Redesigning a Helical Minibinder for Glutathione S-Transferase

The target was a glutathione S-transferase from the bony vertebrates, possibly one domain of the full protein. Enzymes of this family attach glutathione to reactive compounds. The binder was a 94-residue helical minibinder. Every structure and every binding outcome below was computed from a modelled interface; none was measured.

Target sequence: MLMDGAEDFRTKYVGMIYQNYDTGKDKYIEELPDRLSKFEAILSHNKSGFLVGDKVSIADYSLFDVLLNHQVLCSSCLDSFPAVKSFVEKMAARPKIKAFLESDAYKKLPINGNGKQ

Starting binder sequence: LLELLDELGKENPKAGRKFVRYIRKRIRYVDKNVDDDEKKDEQIFKLVVSVDRVFIQIAMAEKLLKGGHPSKKAKKKYQKSFKKMKKNILDILN

Modelled complex:
């Protein structure tokens, strides 16, 4: 359900990157608010700041990864979505995630193999 | 498991998808069996990032094969991307 929502979001992103980046990027960014508003509603209603319940789950890790990719695509994309923006900041600040994001192993990973972002 | 990743290097996207399925099973195992949130953060997020990067390499393999007879230049570009991805994933999942 929520895990499927995050993976659907990833699938749309990957499709744009590899199938129609040059002609489709602007429209993809234009449609982002509709996708983000759904996650904004969920995150703003859950007091924990996670997608489900009061503890981190697989859906949170998946959404966070997808959102990091989207911030590279469009650095301002979360500006109108405070609960999503706060979620990204909360996940990025978790000690083991922060350490990994700062690691050489993560920094050496290209976001997309075709160089488009 | 590493054999499936190496098959993706041979431009076999089906093997890449099998690798993703095995990693997703491992993600579910850690989520169900590890109670410590810091251990979950460390283990699951690394696995999630790895799935994402393999999924991207699968898309490159599929696009390469759609071209019919890929050029030597296109195959070299694919191999360079694969080798970099594999090295980085092994460093992450080690």

The site posed a mixed chemical problem. Its greasy, aromatic part included the target's Tyr61, Ile97, Phe100, Tyr106 and Leu109. Around it stood charges of both signs: Arg10, Arg94, Lys96 and Lys108 were positive, Glu7 and Asp65 negative. A binder had to fill the first without mismatching the second. Helix 3 of the binder supplied most of the contacts, with helices 2 and 4 on either side. Each variant below was compared with the current lead, which at first was the starting design.

1. The first variant put proline in place of Arg53 on helix 3 and tyrosine in place of Ile92 on helix 4. Arg53 had lain against the target's Leu109 and Ile111 and hydrogen-bonded to the backbone of Pro110; Ile92 had packed against Phe100, Ala105 and Leu109. Now, when it came to this pair, predicted binding to the target stayed about where it was, and the lead was kept. Tyr92 held all its old contacts and added Tyr106, while Pro53 kept only a faint touch on Leu109. The gain and the loss may have offset each other.

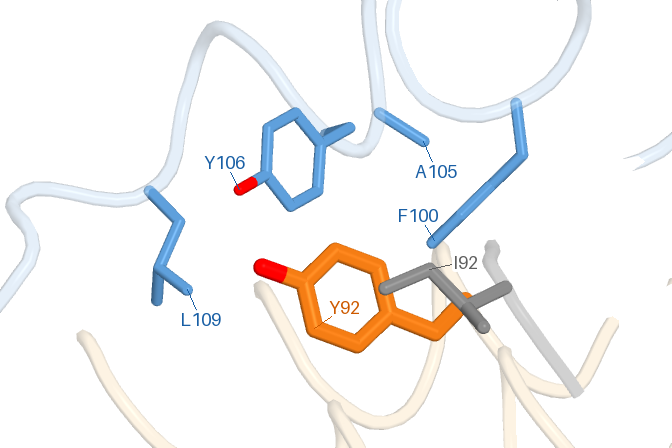
Tyrosine in place of the binder's Ile92 (old side chain gray, new one orange), with the target's Phe100, Ala105, Tyr106 and Leu109 in blue. Each close-up shows one of several predicted models, with close polar atoms joined by dashes; a bond that most other predictions lack is treated as absent in the text.

2. Next came methionine in place of Ile27 on helix 2 and lysine in place of Asp52 on helix 3. Ile27 had packed against the target's Ile58. Asp52 had formed a salt bridge with Arg10 but sat near Asp65, a charge of the same sign. Scored as a pair, the variant drew a predicted verdict of beneficial and became the current lead. Met27 still covered Ile58. Lys52 now paired with Asp65 and hydrogen-bonded to Asn69, at the price of sitting near Arg10. Exchanging one charge pairing for another does not by itself explain a gain, and the two substitutions were not separated.

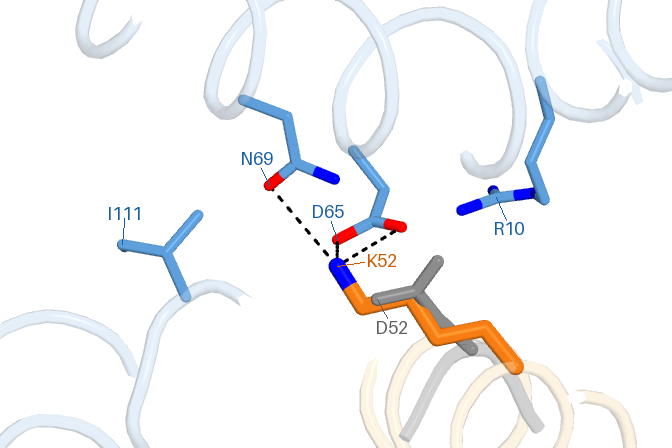
Lysine in place of the binder's Asp52, with the target's Arg10, Asp65, Asn69 and Ile111.

3. This variant carried serine in place of Val48 on helix 3 and phenylalanine in place of Ile92. Val48 had packed against the target's Tyr61 and Asp65, Ile92 against Phe100 and Leu109. In the presence of both substitutions, predicted binding appeared diminished, and the lead stayed. Phe92 kept its contacts and regained Ala105, but Ser48 made only glancing ones. The likelier weakness is serine, too small and polar to replace valine's greasy cover on Tyr61.

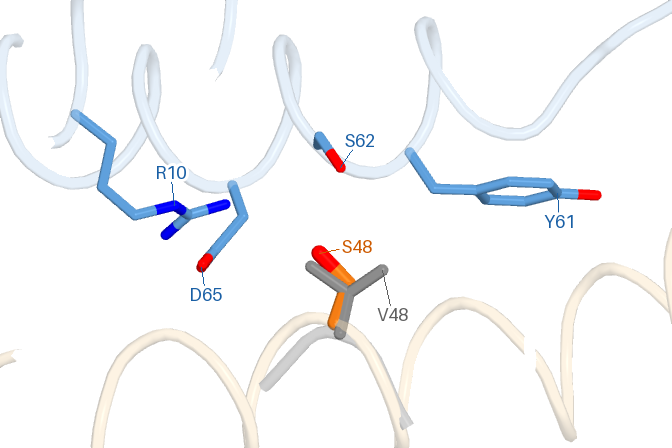
Serine in place of the binder's Val48, with the target's Arg10, Tyr61, Ser62 and Asp65.

4. Methionine in place of Arg28 on helix 2 was paired with glutamate in place of Lys46 on helix 3. Arg28 had only brushed the target's Ile58, while Lys46 had lain against Phe100. The predicted call on this variant was reduced binding, so the lead was unchanged. Met28 lost its slight touch, and Glu46 still lay against Phe100, though the binder's Ile92 no longer did. The contacts do not clearly explain the drop, and either substitution could be responsible.

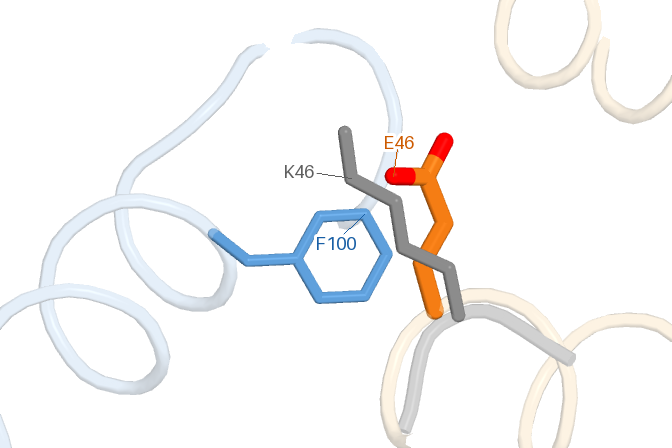
Glutamate in place of the binder's Lys46, with the target's Phe100.

5. Phenylalanine in place of Lys52 was combined with alanine in place of Asp91 on helix 4. Lys52 had its salt bridge with the target's Asp65 and its hydrogen bond to Asn69; Asp91 had a salt bridge with Lys108. Binding-wise, the variant was predicted to be impaired, and the lead stood. Phe52 touched only Arg10, and Ala91 merely grazed Ala105. Two charge pairings had gone at once, which probably hurt, though their shares cannot be told apart.

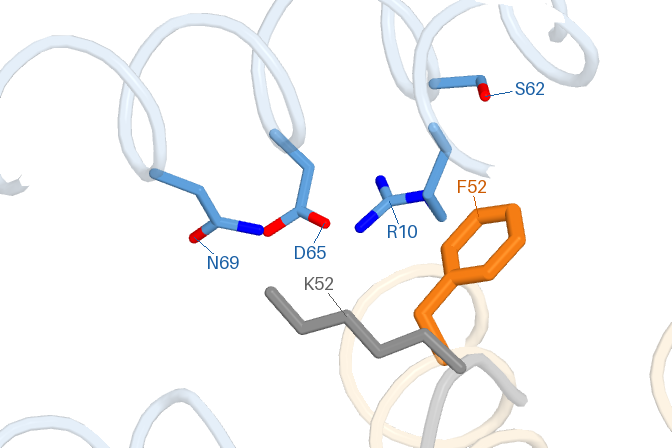
Phenylalanine in place of the binder's Lys52, with the target's Arg10, Ser62, Asp65 and Asn69.

6. Here a single substitution was tried, valine in place of Asp41 on helix 3. Asp41 was richly engaged: its backbone and side chain both hydrogen-bonded to the target's Tyr61, it formed a salt bridge with Arg94, and it packed against Ile97. With this one change made, predicted binding would probably be badly compromised, and the lead was retained. The model did not settle on a reliable placement for the variant, so no new contacts can be read. The likely reason is that valine offers neither charge nor hydrogen bonds from its side chain.

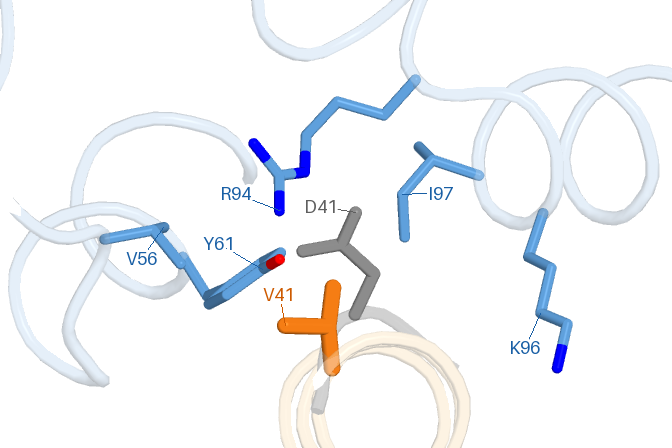
Valine in place of the binder's Asp41, with the target's Val56, Tyr61, Arg94, Lys96 and Ile97.

7. Two glutamates came next, one in place of Asp31 on helix 2 and one in place of Asn88 on helix 4. Asp31 had packed against the target's Ile58, and Asn88 against Leu109. Now, when it came to this pair, predicted binding got better, and the variant became the current lead. Glu31 reached Ser57 as well and hydrogen-bonded to the backbone of Ile58; Glu88 merely kept its place on Leu109. The longer acid at position 31 is the more visible gain, but the pair was not split.

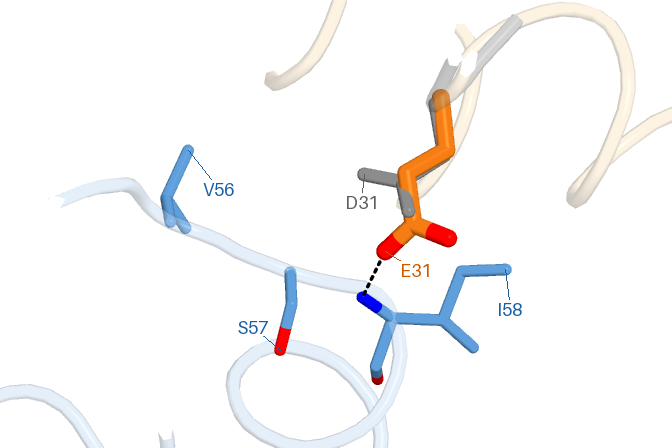
Glutamate in place of the binder's Asp31, with the target's Val56, Ser57 and Ile58.

8. Glycine was then put in place of Ile56 on helix 3, alone. Ile56 had packed against the target's Tyr18 and Asn112. Scored on its own, the variant earned a predicted verdict of beneficial and became the current lead. Gly56 only grazed Tyr18, so the gain did not come from its own contacts. Removing bulk may have let neighbours settle closer: the binder's Arg24, Arg28 and Phe55 gained packing on Glu7, Ile58 and Arg10 respectively.

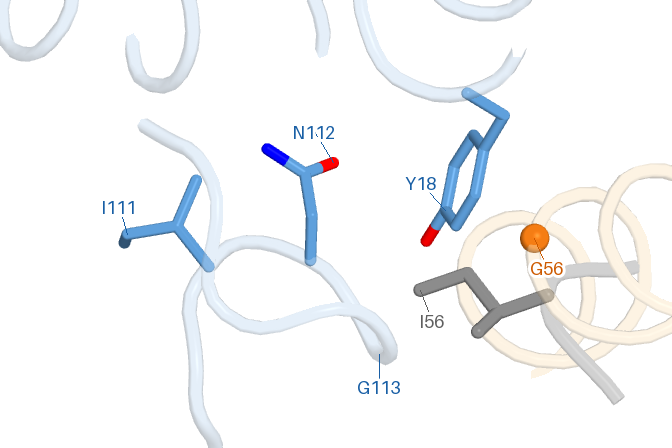
Glycine in place of the binder's Ile56, with the target's Tyr18, Ile111, Asn112 and Gly113.

9. Position 52 was revisited with valine in place of Lys52, and nothing else changed. Lys52 had held its salt bridge with the target's Asp65, its hydrogen bond to Asn69 and some packing on Arg10. In the presence of valine, predicted binding appeared diminished, and the lead was kept. Only the packing on Arg10 survived. The lost charge pairing with Asp65 is the probable reason.

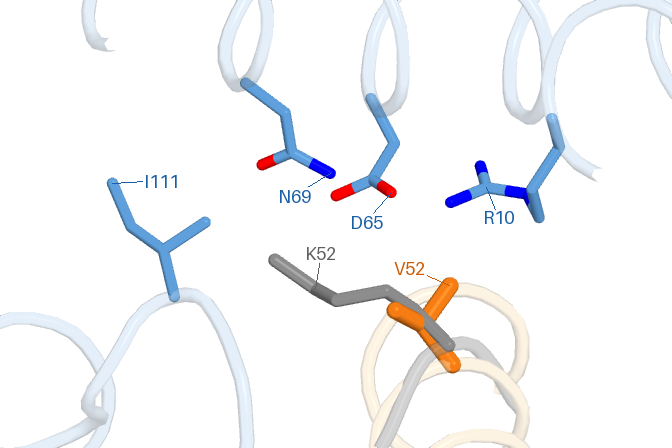
Valine in place of the binder's Lys52, with the target's Arg10, Asp65, Asn69 and Ile111.

10. Two leucines were tried on helix 3, in place of Asp41 and Ala59. Asp41 still had its hydrogen bonds to the target's Tyr61 and its salt bridge with Arg94; Ala59 packed against Tyr18, with a backbone hydrogen bond to Gln19. The predicted call was sharply reduced binding, and the lead stayed. Leu41 covered the same three residues, Tyr61, Arg94 and Ile97, but made no polar contact, while Leu59 added Val14. Greasy contact probably could not stand in for the acid's charge, though Leu59 may have contributed.

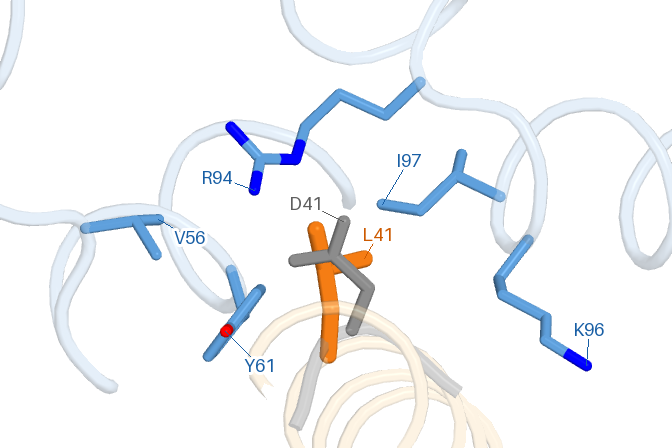
Leucine in place of the binder's Asp41, with the target's Val56, Tyr61, Arg94, Lys96 and Ile97.

11. Three mild substitutions on helix 3 came together: glutamate in place of Asp37, glutamate in place of Asp41, and isoleucine in place of Val48. Asp37 and Asp41 had both paired with the target's Arg94, and Val48 had packed against Tyr61 and Asp65. Binding-wise, the variant was predicted to be about unchanged, so the lead was not replaced. Glu37 lost its contact, but Glu41 kept the salt bridge and a hydrogen bond to Tyr61, and Ile48 held its ground. Keeping the negative charge at 41 and the greasy side chain at 48 may explain the tolerance.

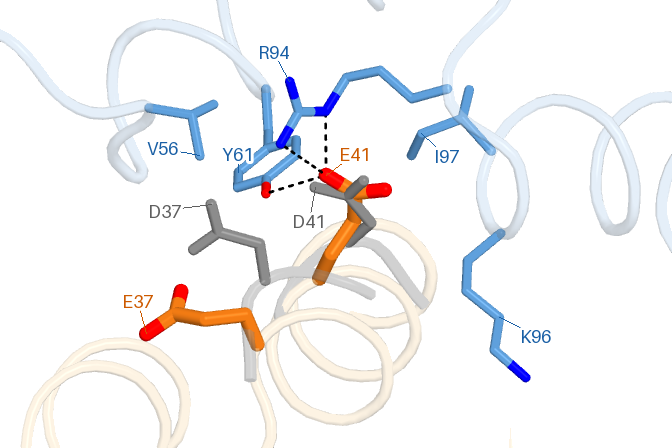
Glutamates in place of the binder's Asp37 and Asp41, with the target's Val56, Tyr61, Arg94, Lys96 and Ile97.

12. This variant had leucine in place of Glu31, leucine in place of Gly56 and valine in place of Ala59. Glu31 had hydrogen-bonded to the backbone of the target's Ile58, Gly56 had grazed Tyr18, and Ala59 had packed there. With all three made, predicted binding would probably be severely compromised, and the lead held. Leu31 lost the hydrogen bond, whereas Leu56 and Val59 gained packing. More contact did not mean better predicted binding; restored bulk at 56 may be part of the trouble, but nothing here isolates it.

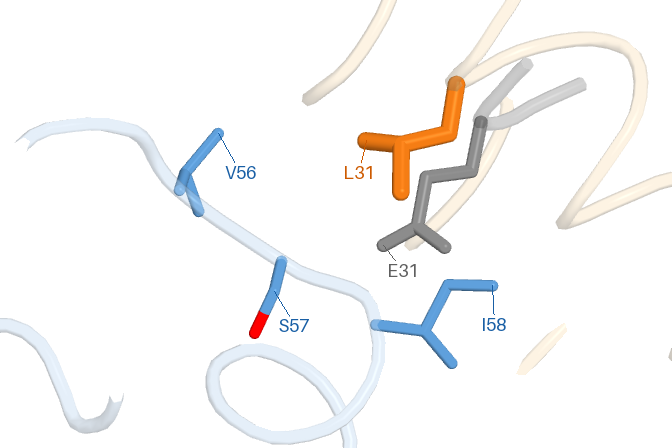
Leucine in place of the binder's Glu31, with the target's Val56, Ser57 and Ile58.

13. Tyrosine in place of Glu38 was joined with aspartate in place of Val48, both on helix 3. Glu38 had lain against the target's Lys96, Val48 against Tyr61 and Asp65. Now, when it came to this pair, predicted binding got much worse, and the lead remained. Tyr38 shifted to Pro95. Asp48 found a salt bridge with Arg10 but lost Tyr61 and sat near Asp65, whose like charge probably repels it.

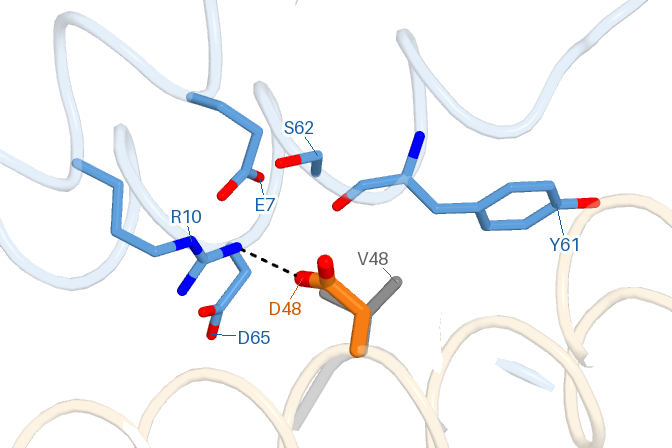
Aspartate in place of the binder's Val48, with the target's Glu7, Arg10, Tyr61, Ser62 and Asp65.

14. Asparagine in place of Asp41 was a lone substitution, almost the same size but without the charge. Asp41 had its hydrogen bonds to the target's Tyr61 and its salt bridge with Arg94. Scored by itself, the variant drew a predicted verdict of strongly detrimental, and the lead was kept. Asn41 still packed against Tyr61, Arg94 and Ile97 and hydrogen-bonded to the first two. What it lacked was the negative charge facing Arg94, the most probable cause.

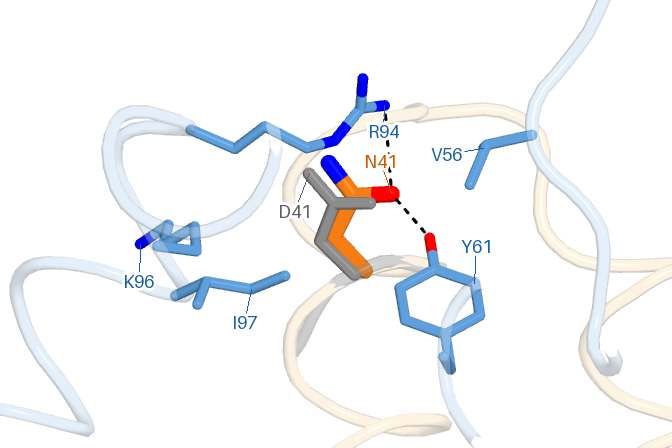
Asparagine in place of the binder's Asp41, with the target's Val56, Tyr61, Arg94, Lys96 and Ile97.

15. Arginine in place of Tyr22 on helix 2, leucine in place of Arg53 and asparagine in place of Glu88 were made together. Tyr22 had touched nothing on the target, Arg53 had only skimmed Leu109, Pro110 and Gly113, and Glu88 had packed against Leu109. In the presence of all three, predicted binding appeared enhanced, and the variant became the current lead. Arg22 also touched nothing, Leu53 grazed Leu109, and Asn88 stayed on Leu109. These contacts leave the gain largely unexplained.

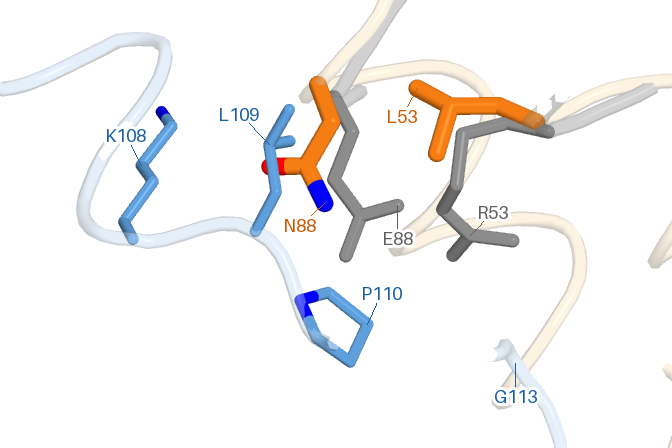
Leucine in place of the binder's Arg53 and asparagine in place of its Glu88, with the target's Lys108, Leu109, Pro110 and Gly113.

16. Isoleucine in place of Arg24, isoleucine in place of Val49 and valine in place of Asn88 followed. Arg24 had a salt bridge with the target's Glu7, Val49 packed against Phe100 and Tyr106, and Asn88 against Leu109. The predicted call was reduced binding, leaving the lead as it was. Ile24 lost the target altogether, Ile49 made only light contacts, and Val88 stayed put. The looser fit at 49 may have mattered, but the three were not separated.

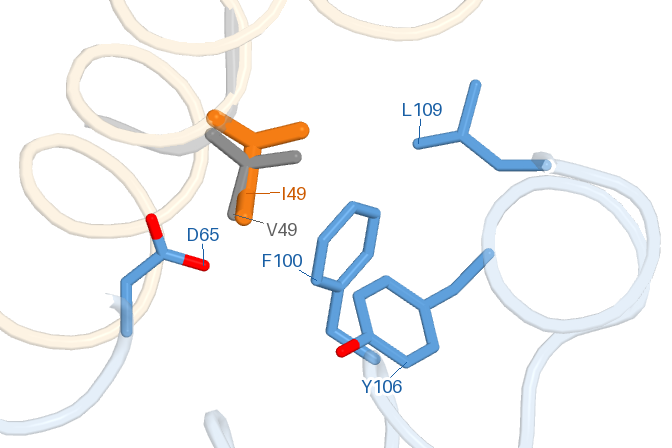
Isoleucine in place of the binder's Val49, with the target's Asp65, Phe100, Tyr106 and Leu109.

17. Asparagine went in twice, in place of Arg24 and of Glu42 on helix 3. Arg24 had its salt bridge with the target's Glu7, and Glu42 lay against Lys96. Binding-wise, the variant was predicted to be about unchanged, and the lead stayed. Asn24 made no lasting contact, while Asn42 kept its place on Lys96. The pairing with Glu7 may therefore be worth little here.

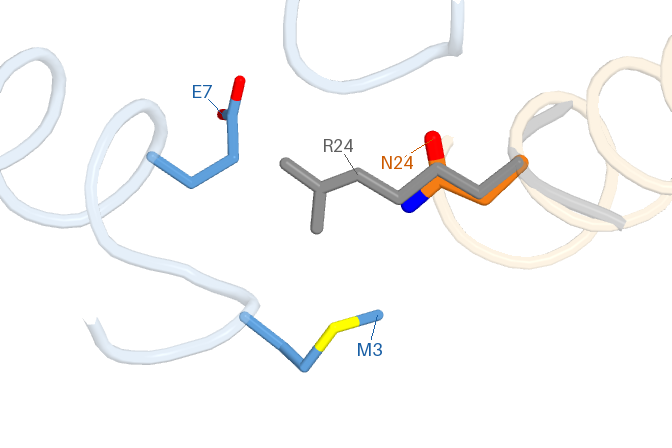
Asparagine in place of the binder's Arg24, with the target's Met3 and Glu7.

18. Leucine in place of Asp41 returned, now with aspartate in place of Ala59. Asp41 had the same hydrogen bonds and salt bridge as before, and Ala59 packed against the target's Tyr18. With both made, predicted binding would probably be heavily compromised, and the lead was retained. Leu41 again kept its packing without polar contacts, and Asp59 stayed on Tyr18. The binder's Glu38 picked up a salt bridge with Arg94, yet this evidently did not make up for the loss of Asp41.

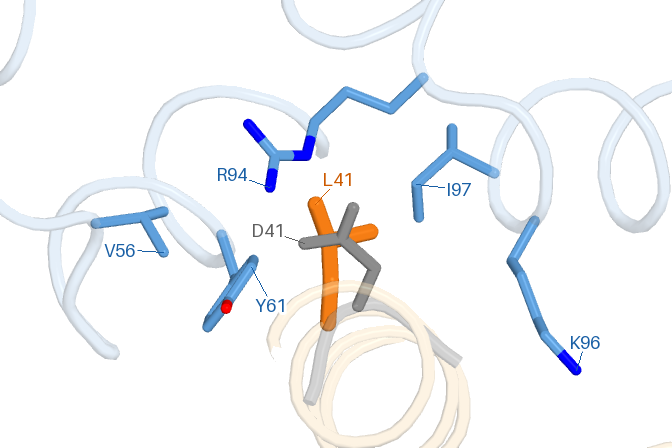
Leucine in place of the binder's Asp41, in the variant that also changed Ala59, with the target's Val56, Tyr61, Arg94, Lys96 and Ile97.

19. Proline in place of Glu42 was combined with serine in place of Phe45, both on helix 3. Glu42 had lain against the target's Lys96; Phe45 had filled the greasy centre, touching Tyr61, Phe64, Asp65, Ile97, Phe100 and Leu101. Now, when it came to this pair, predicted binding got far worse, and the lead stood. The model gave no dependable placement for either new residue. Serine is far too small to fill phenylalanine's space, and proline tends to disrupt helices; either could be to blame.

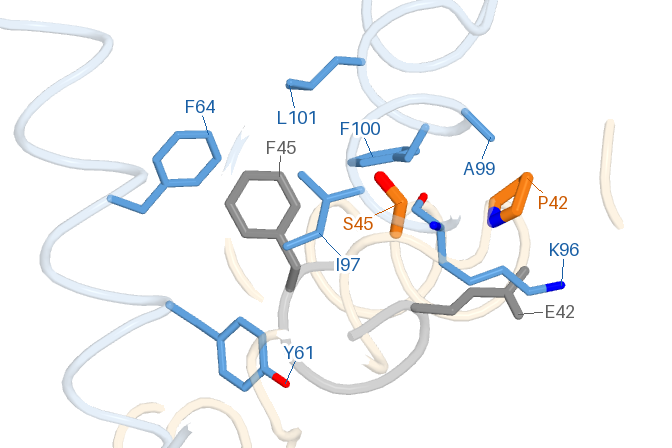
Serine in place of the binder's Phe45 and proline in place of its Glu42, laid onto the earlier design's pose, with the target's Tyr61, Phe64, Lys96, Ile97, Ala99, Phe100 and Leu101.

The best design overall was the variant from paragraph 15, predicted to bind far better than the starting design. It differed from the start by Arg22, Met27, Glu31, Lys52, Leu53 and Gly56; position 88 had returned to asparagine.

Final binder sequence: LLELLDELGKENPKAGRKFVRRIRKRMRYVEKNVDDDEKKDEQIFKLVVSVKLVFGQIAMAEKLLKGGHPSKKAKKKYQKSFKKMKKNILDILN

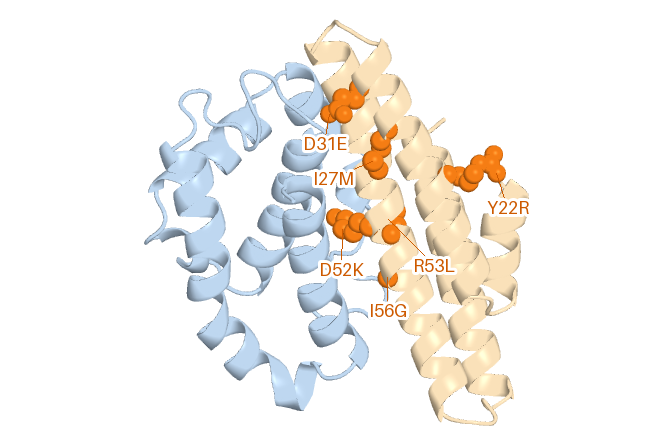
The whole final complex, with the target in pale blue, the binder in pale orange, and the side chains that differ from the start as orange spheres.

What this target wants from a binder, as far as the predictions favor anything, is a greasy centre with well-matched charges around it. The clearest demand is a negative charge at binder position 41, facing the target's Arg94 and Tyr61. Valine and asparagine each failed there alone, and leucine failed in two combinations; glutamate was tolerated alongside other mild changes. Position 52 favors lysine, which can pair with the target's Asp65. Valine alone was worse there, and phenylalanine was worse in a pair.

Position 48 seems to need a greasy side chain against the target's Tyr61: isoleucine was tolerated, while variants with serine or aspartate lost ground, always with a second change present. Phe45 fills the greasy centre and is best kept, although its one test was clouded by a proline. At position 56 small is favored, since glycine alone helped, and a combination that restored bulk did badly. Glutamate at 31 looks useful for its reach to the backbone of the target's Ile58, again with some doubt.

Other positions are less settled. Arg24 looks replaceable, and position 88 improved in combinations going both ways between asparagine and glutamate, so neither is clearly preferred. The main things to avoid are removing the acid at 41, leaving the target's Asp65 without a positive partner, and judging a substitution by how much it touches: several variants gained contacts and were still predicted to bind worse.